The target is a bacterial histidinol-phosphatase, with the sequence: MELDLSADGHVHTYLCGHATGTMEDYVIAAIDKGLQRITFLEHLEAGIDYAPRTWLCDDDFDFYFSEGDRLRSRYGDRLQIGLGVEVGYNPECPEVIIERLASRSWDRIGLSYHFHRLPDTRRHLNLLSRKRDNLEIMERYGCEELLSHYFDALIEAVATIPADVLCHLDAGLRHLPGRRFSGAHRQQIEVLLAAVRRSGMALEVNTSGFDLQGTPFPPTDILKRANELGIALIPGSDAHQPSDVGRYFDRLPELLSATRQPLPPSEKQH

The starting binder is a nanobody, numbered sequentially along its chain: QVQLVETGGGLVQPGGSLRLSCTASGFTFDEYIMTWYRQAPGKQRELVAVIFQDGITTNYTDSVRGRFTISRDNTKNMVYLQMNSLKPEDTAVYYCNVHLYDSWGQGTQVTVSS

This is the structural model for those sequences.
Amino acid sequence: MELDLSADGHVHTYLCGHATGTMEDYVIAAIDKGLQRITFLEHLEAGIDYAPRTWLCDDDFDFYFSEGDRLRSRYGDRLQIGLGVEVGYNPECPEVIIERLASRSWDRIGLSYHFHRLPDTRRHLNLLSRKRDNLEIMERYGCEELLSHYFDALIEAVATIPADVLCHLDAGLRHLPGRRFSGAHRQQIEVLLAAVRRSGMALEVNTSGFDLQGTPFPPTDILKRANELGIALIPGSDAHQPSDVGRYFDRLPELLSATRQPLPPSEKQH
Amino acid sequence: QVQLVETGGGLVQPGGSLRLSCTASGFTFDEYIMTWYRQAPGKQRELVAVIFQDGITTNYTDSVRGRFTISRDNTKNMVYLQMNSLKPEDTAVYYCNVHLYDSWGQGTQVTVSS
């Protein structure tokens, strides 16, 4: 299992409204950590009714690319800087998403499902939120039901959106206490991995999971299965502050090399 | 009710200076990142300058870096943009806003005549 630990493939900035630090702060942090590459994946969402906004619009992306070009000029001899996007799938407007992605030249397109439209309203629920109001809605609609929708949406997204990497595969409802995957969810994950393989996407090893569950998103059993299917793995910190760049990358070699080999059955006397 | 009132625009010659002011009300000002945007005739609005809650951390679009200085006064709920070495391409309506907020004031016109 090969993993390029010199590259952090997923960081955010203050531009998205729920991270801190300028793009330059992240570049400096990456250099100080000894990384060779950082890829920004800032948020793009379409057709979402949710407040406050936590994604970039066109003018924000104009600023993002302008600043990225300046940073490449200033730091490019010390760090390779990628200007990418983390797009949230919305099954109600996939064509708008595809058009927006086609309107710019991205170094990487990461794919996620963040916002789920609630029944009987036009409002969306942020499935990855830790906010009390969102958690109460998750409890009311039910963890098993929402996770089923989450994985179904990702399976559709992988078949629909021309992305390079599937981000934090199992992060849906990550902050809901008692979150568990059922046997049906496990089957959906298997279908999703097969779809990722068919699409040629990579799968992210998202190290933010160490703070929440002691393992990446997704955890080791799913990463082992992805590797068996021939899916390429890419590390990402999902840093929302500069100090988080490259977090826990030093833990990945041991975690991913740990494969149990059962002892062969002992031979009875021949 | 959120209100954002921009003042200080005007007509200046190339190389001149202007200081824009923004009075903000209807929200807890010191909890938010504040911005200046501008929109020239026939162009999309662009983000020009950003200032964090601490009043120290700032960021600028490249075309104004070194010429414009954003500042804030959290005791008066004011944001400022000091614009020096003005150029004709700086001609625009200037808006202040809370970062990521989708409601705008009237703006203030800056015209730099060649």
């Amino acid at each position: 299992m090969e993993l390029d630990l010199s590259a952090d493939g997923h960081v955010h900035t203050y531009l998205c409204g729920h991270a801190t630090g300028t793009m330059e702060d992240y570049v400096i942090a990456a250099i100080d950590k000894g990384l060779q590459r950082i890829t920004f994946l800032e948020h793009l969402e379409a057709g979402i009714d949710y407040a406050p906004r936590t994604w970039l619009c066109d003018d924000d992306f104009d600023f993002y690319f302008s600043e990225g070009d300046r940073l490449r000029s200033r730091y490019g001899d010390r760090l390779q800087i990628g200007l990418g996007v983390e797009v949230g799938y919305n099954p109600e407007c996939p064509e708008v998403i595809i058009e927006r992605l086609a309107s710019r030249s991205w170094d990487r397109i990461g794919l996620s499902y963040h916002f789920h439209r609630l029944p009987d309203t036009r409002r969306h629920l942020n499935l990855l939120s830790r906010k009390r109001d969102n958690l109460e809605i998750m409890e009311r609609y039910g963890c098993e039901e929402l996770l089923s929708h989450y994985f179904d949406a990702l399976i559709e997204a992988v078949a629909t959106i021309p992305a390079d990497v599937l981000c934090h595969l199992d992060a849906g409802l990550r902050h809901l206490p008692g979150r568990r995957f059922s046997g049906a969810h496990r089957q959906q994950i298997e279908v999703l991995l097969a779809a990722v393989r068919r699409s040629g996407m990579a799968l992210e090893v998202n190290t933010s999971g160490f703070d929440l569950q002691g393992t990446p998103f997704p955890p080791t059993d799913i990463l082992k299965r992805a590797n068996e299917l021939g899916i390429a793995l890419i590390p990402g910190s999902d840093a929302h502050q500069p100090s988080d760049v490259g977090r826990y990358f030093d833990r990945l070699p041991e975690l991913l090399s740990a494969t149990r080999q059962p002892l062969p059955p002992s031979e009875k006397q021949h | 009710q959120v209100q954002l009132v921009e003042t200080g625009g005007g007509l200046v010659q190339p190389g001149g200076s202007l200081r824009l002011s923004c009075t903000a009300s209807g929200f807890t000002f010191d909890e938010y990142i504040m911005t200046w945007y501008r929109q020239a005739p026939g162009k999309q609005r662009e983000l020009v300058a950003v200032i964090f809650q601490d009043g120290i951390t700032t960021n600028y679009t490249d075309s104004v870096r070194g010429r414009f200085t954003i500042s804030r006064d959290n005791t008066k709920n004011m944001v400022y943009l000091q614009m020096n070495s003005l150029k004709p391409e700086d001609t625009a309506v200037y808006y202040c806003n809370v970062h990521l907020y989708d409601s705008w004031g009237q703006g203030t016109q800056v015209t730099v005549s060649s």

All structures and binding effects described here are computed predictions, and none has been measured.

The first candidate makes three substitutions in the binder's CDR2: V50->I, T57->S and N59->I. In the starting design, V50 rests against target Y14, T57 grazes target T22, and N59 lies on target F63. The candidate is predicted to bind far worse. The model cannot place it reliably, so no contacts explain the loss, and the starting design remains the incumbent, the best so far.

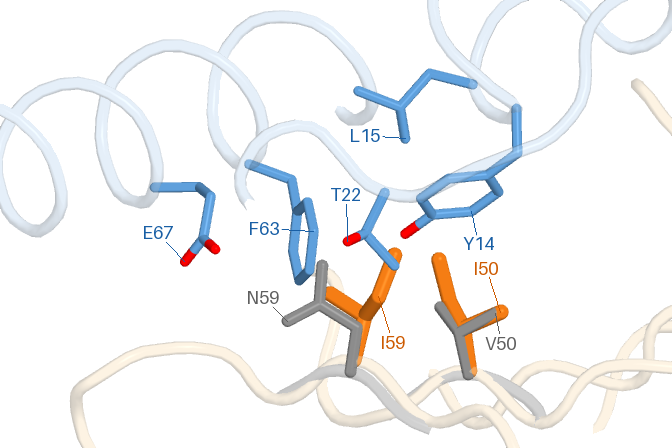
N59->I and V50->I are overlaid on the earlier pose near target Y14, T22 and F63, with old side chains gray, new ones orange and target residues blue. These views use one predicted model apiece and draw its polar contacts as dashes; the description keeps to bonds found in a majority of the models.

The next candidate pairs V50->I, again at the contact with target Y14, with L100->I in CDR3, where the leucine meets target R53. By the model, it is much less likely to bind, and its placement is uncertain. Both substitutions conserve hydrophobicity, so shape may be the difficulty.

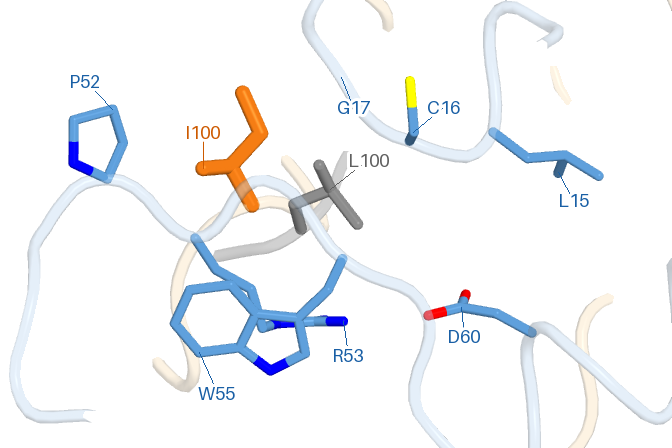
L100->I is overlaid on the earlier pose near target G17 and R53.

N59->Y and L100->F put aromatic rings at the binder positions touching target F63 and R53, respectively. Predicted binding is far worse, with no dependable pose. One or both rings may be too large for the space.

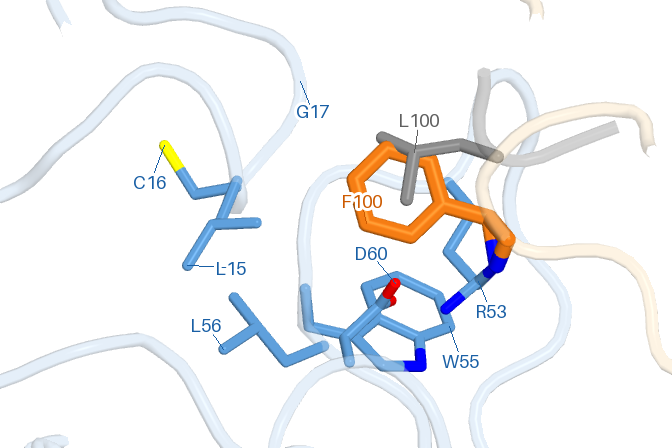
L100->F is shown near target G17, R53 and W55.

Another candidate combines I33->L in CDR1, F52->L in CDR2 and D102->R in CDR3. I33 and F52 both contact target Y14, F52 also reaches target T22, and D102 brushes target R53. The model rates it far less likely to bind and finds no reliable pose. An arginine near target R53 could be repelled, but that substitution is not tested alone.

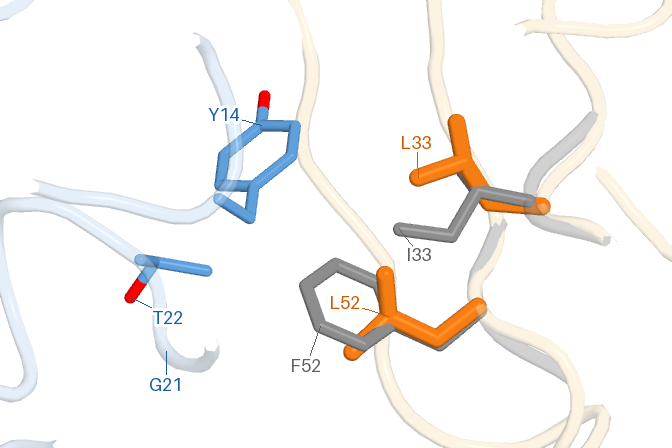
F52->L and I33->L are overlaid on the earlier pose near target Y14, G21 and T22.

Q53->G, H99->P and L100->G alter CDR2 and CDR3 together. Binder Q53 has no stable contact, H99 lies against target Y14 and L15 and hydrogen-bonds to their backbone, and L100 meets target R53. This candidate is predicted to bind much worse and cannot be placed with confidence. Proline cannot supply the histidine's hydrogen bonds, which is one plausible cause.

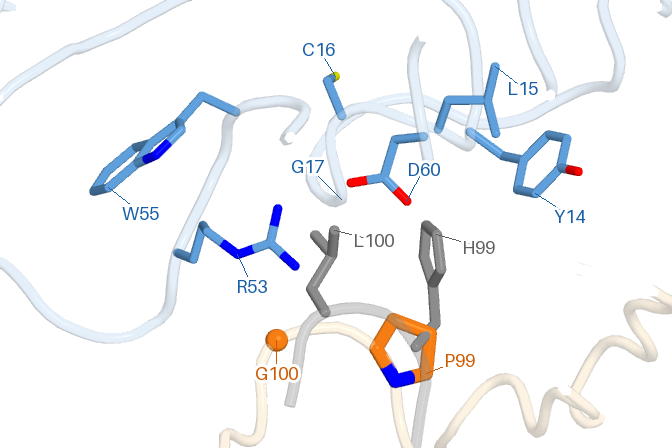
L100->G and H99->P are overlaid on the earlier pose near target Y14, L15 and R53.

G55->E and N59->D add two acidic residues to CDR2. G55 makes no lasting contact, while N59 lies on target F63. The candidate is predicted to bind far better and becomes the incumbent. E55 stays clear of the target, but binder D59 hydrogen-bonds to target Y14 and fits against Y14, T22 and F63. The new bond probably outweighs any repulsion from nearby target E67, although a contribution from E55 cannot be excluded.

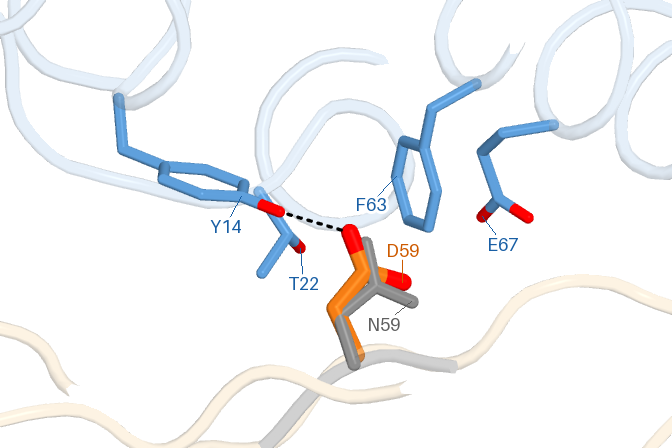
N59->D is shown with target Y14, T22, F63 and E67.

I56->V trims a CDR2 residue with no stable target contact, and L100->G removes a side chain that now touches target G17 and R53. By the model, this candidate is more likely to bind, and both substitutions are carried forward. V56 remains out of contact, while the backbone of G100 hydrogen-bonds to target R53. Glycine may let the loop approach more closely. Its success here suggests that the earlier loss with L100->G owed more to the accompanying substitutions or the different background.

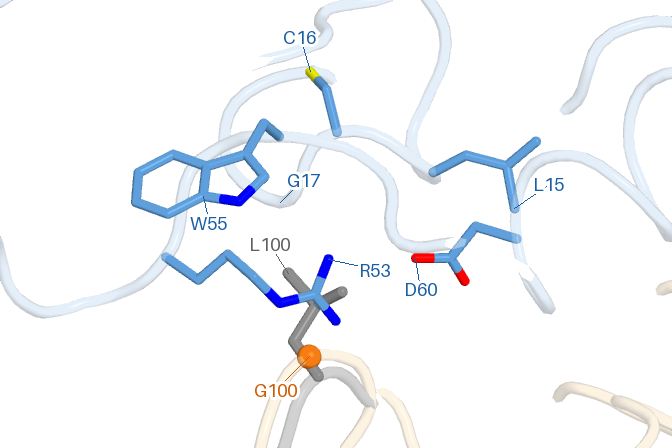
L100->G is shown near target G17, R53 and W55.

V50->N, D59->E and G100->S change the binder's nonpolar contact with target Y14, its hydrogen bond to that tyrosine, and its backbone bond to target R53. The result is predicted to bind far worse. The nanobody adopts a different pose, with N50 against target A51, E59 skimming target A51 and P52, and S100 touching target G47 and bonding to the backbone of I48 and D49. These contacts apparently do not make up for the original ones.

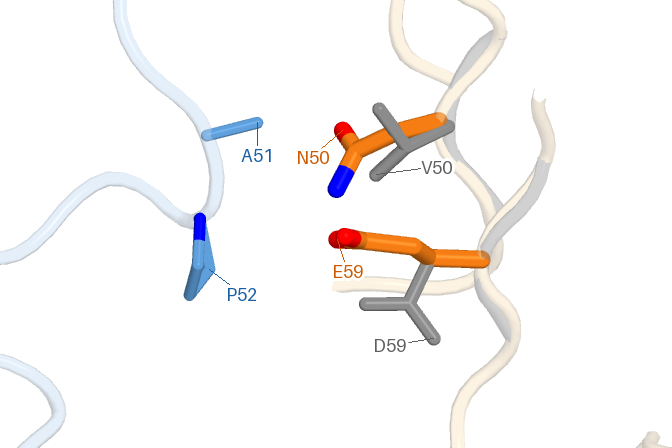
D59->E and V50->N are shown near target A51 and P52, with the old binder overlaid on the new pose.

V50->I, F52->M and T57->L all fall in CDR2. In the incumbent, V50 contacts target Y14, F52 covers target Y14, G21 and T22, and T57 only grazes T22. Binding is much less likely, by the model, and no trustworthy pose emerges. Every candidate with I50 has fared badly, hinting at limited room beside Y14, though each carries other substitutions.

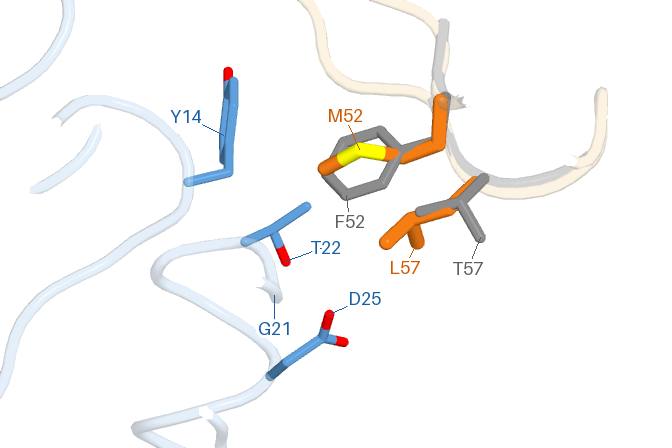
F52->M and T57->L are overlaid on the earlier pose near target Y14, G21, T22 and D25.

The following candidate carries Y32->N in CDR1 with F52->L and Q53->P in CDR2. Of the old residues, only F52 has stable contacts, with target Y14, G21 and T22. It is predicted to bind better and replaces the incumbent. L52 sits against target Y14 and T20, while N32 and P53 stay out of contact. In CDR3, the bond from G100 to target R53 now runs backbone to backbone, and Y101 gains contact with target P52. The loops may have settled into a closer fit, but no single substitution can be credited, and F52->L also appeared in an earlier losing combination.

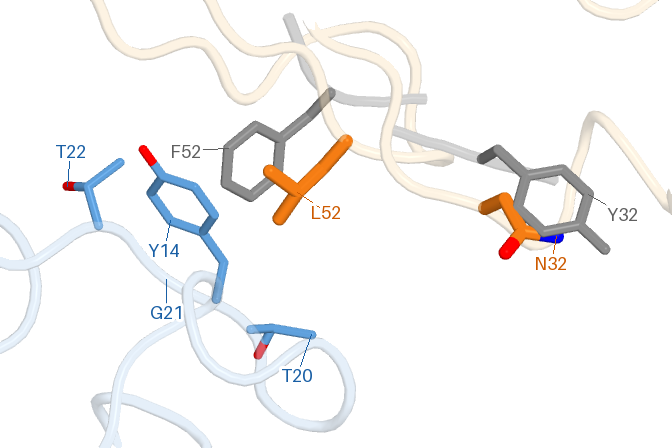
F52->L and Y32->N are shown with target Y14, T20, G21 and T22.

L52->I changes the binder residue lying on target Y14 and T20, and T57->L enlarges one that lightly touches target T22 and D25. The model predicts far worse binding. L57 gains contact with target G21 and T22, but I52 no longer holds any. Isoleucine branches closer to the backbone than leucine and may be unable to reach the same surface.

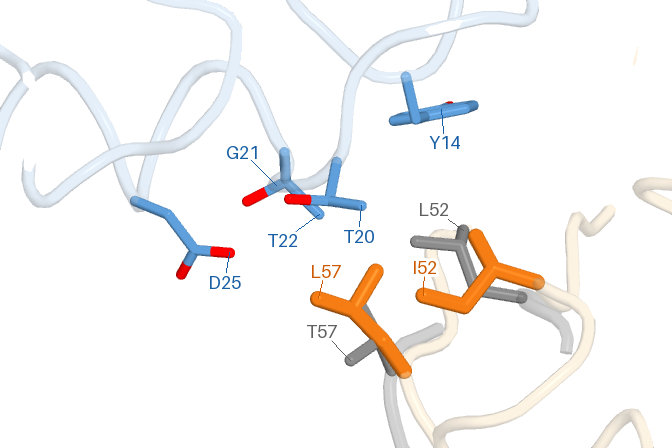
T57->L and L52->I are shown with target Y14, T20, G21, T22 and D25.

D59->S and G100->Y replace the binder residues that hydrogen-bond to target Y14 and R53. This pair leaves the nanobody far less likely to bind, by the model, and without a credible pose. Serine may be too short to reach Y14, and tyrosine may obstruct the backbone approach to R53.

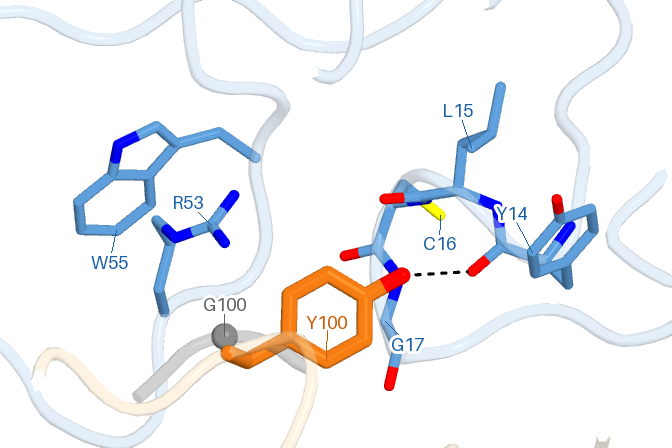
G100->Y is shown near target G17, R53 and W55.

T58->N, G100->E and Y101->W come next. T58 in CDR2 brushes target T22, G100 bonds to the backbone of target R53, and Y101 rests on target P52. The candidate is predicted to bind much worse, and its placement is unreliable. Although glutamate could in principle pair with R53, added bulk in this part of CDR3 may matter more.

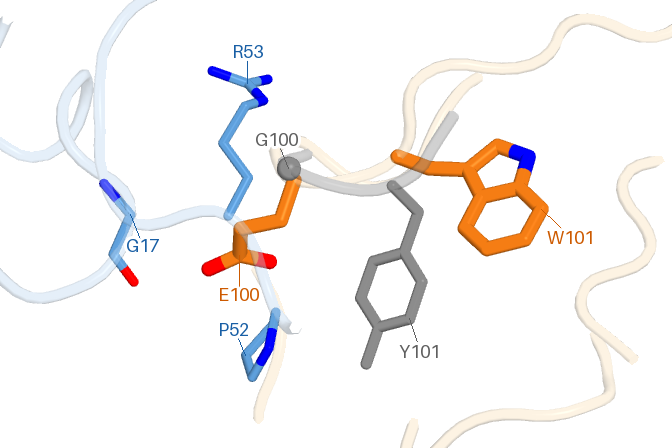
G100->E and Y101->W are shown near target G17, P52 and R53.

T58->Q lengthens a binder residue that grazes target T22, while D59->V replaces the one bonded to target Y14. Predicted binding is far worse. Q58 has no stable contact, and L52 loses target T20. V59 still touches target Y14, T22 and F63 but cannot make the hydrogen bond, suggesting that nonpolar contact alone is insufficient here.

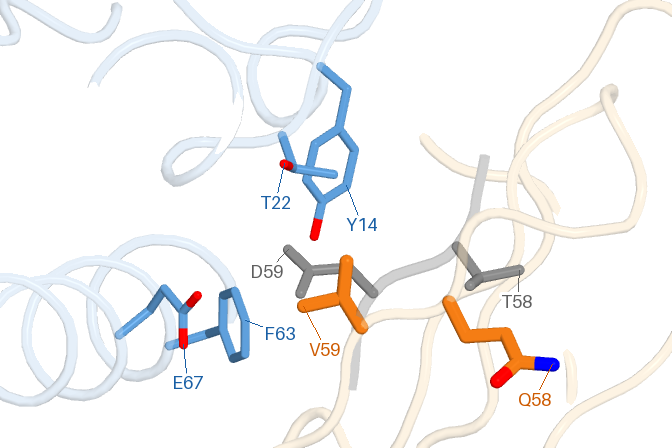
D59->V and T58->Q are shown with target Y14, T22, F63 and E67.

D59->L and Y101->F remove polar groups from the binder residues contacting target Y14 and P52, respectively. The model finds this candidate much less likely to bind and gives it no firm pose. Leucine resembles aspartate in shape but cannot bond to Y14, a plausible cause, though the lost hydroxyl at 101 may also count.

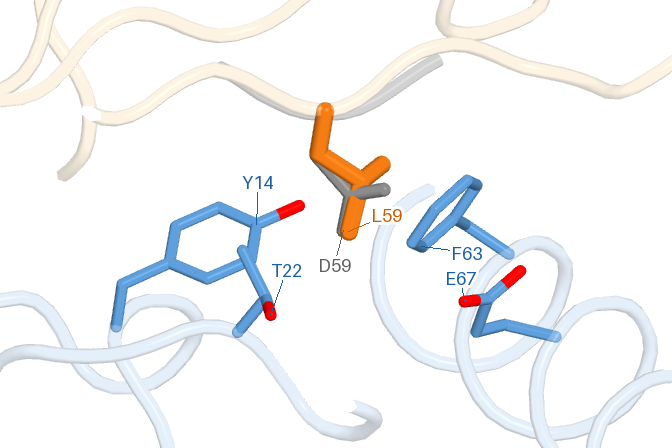
D59->L is shown near target Y14, T22, F63 and E67.

E55->G and D59->N restore two starting residues. E55 has no stable contact, while binder D59 bonds to target Y14 and also touches T22 and F63. The candidate is predicted to bind far worse. N59 keeps T22 and F63 but loses Y14, and L52 loses target T20. Because asparagine is nearly the same size, aspartate's stronger hydrogen-bond acceptor is the likely advantage, although position 55 again changes alongside it.

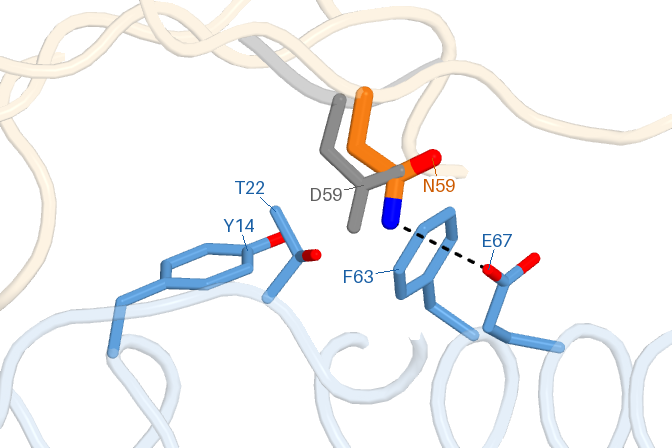
D59->N is shown with target Y14, T22, F63 and E67.

D59->I, G100->Q and Y101->V alter the binder's contacts with target Y14, R53 and P52, respectively. By the model, binding is far less likely, and the pose is unresolved. The loss is consistent with the other replacements of binder D59 and G100, but cannot be assigned to one position.

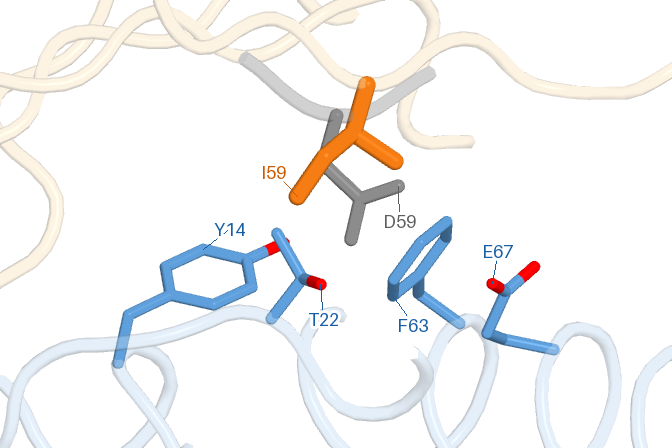
D59->I is shown near target Y14, T22, F63 and E67.

The best design overall carries Y32->N, F52->L, Q53->P, G55->E, I56->V, N59->D and L100->G. It has a confidently modelled interface and is predicted to bind far better than the start. Its sequence is: QVQLVETGGGLVQPGGSLRLSCTASGFTFDENIMTWYRQAPGKQRELVAVILPDEVTTDYTDSVRGRFTISRDNTKNMVYLQMNSLKPEDTAVYYCNVHGYDSWGQGTQVTVSS

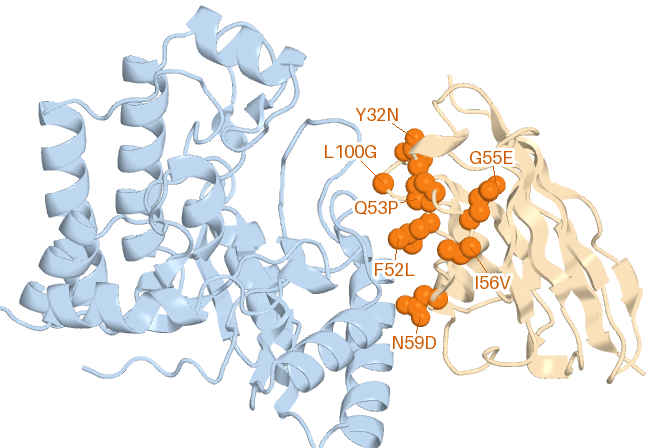
The final complex is shown with the target in pale blue, the binder in pale orange and the substituted side chains as orange spheres.

The predictions favor a binder that surrounds target Y14 with the nonpolar residues I33, V50 and L52 and hydrogen-bonds to it through an aspartate at 59, which also lies against target T22 and F63. In CDR3, they favor H99 bonded to the backbone of target L15, a glycine at 100 bonded to the backbone of target R53, and Y101 against target P52.

The framework, which was not varied, supplies the rest. Binder R45 forms a salt bridge with target D59, which Y37 also touches, and binder R65 forms one with target E67. Binder L47 and D62 rest on target F63 and R70, respectively.

The predictions disfavor candidates that replace binder D59, even with glutamate or asparagine, restore a side chain at 100, or put isoleucine at 50 or 52. Because every substitution was tested in combination, these preferences are inferences, best supported at positions 59 and 100.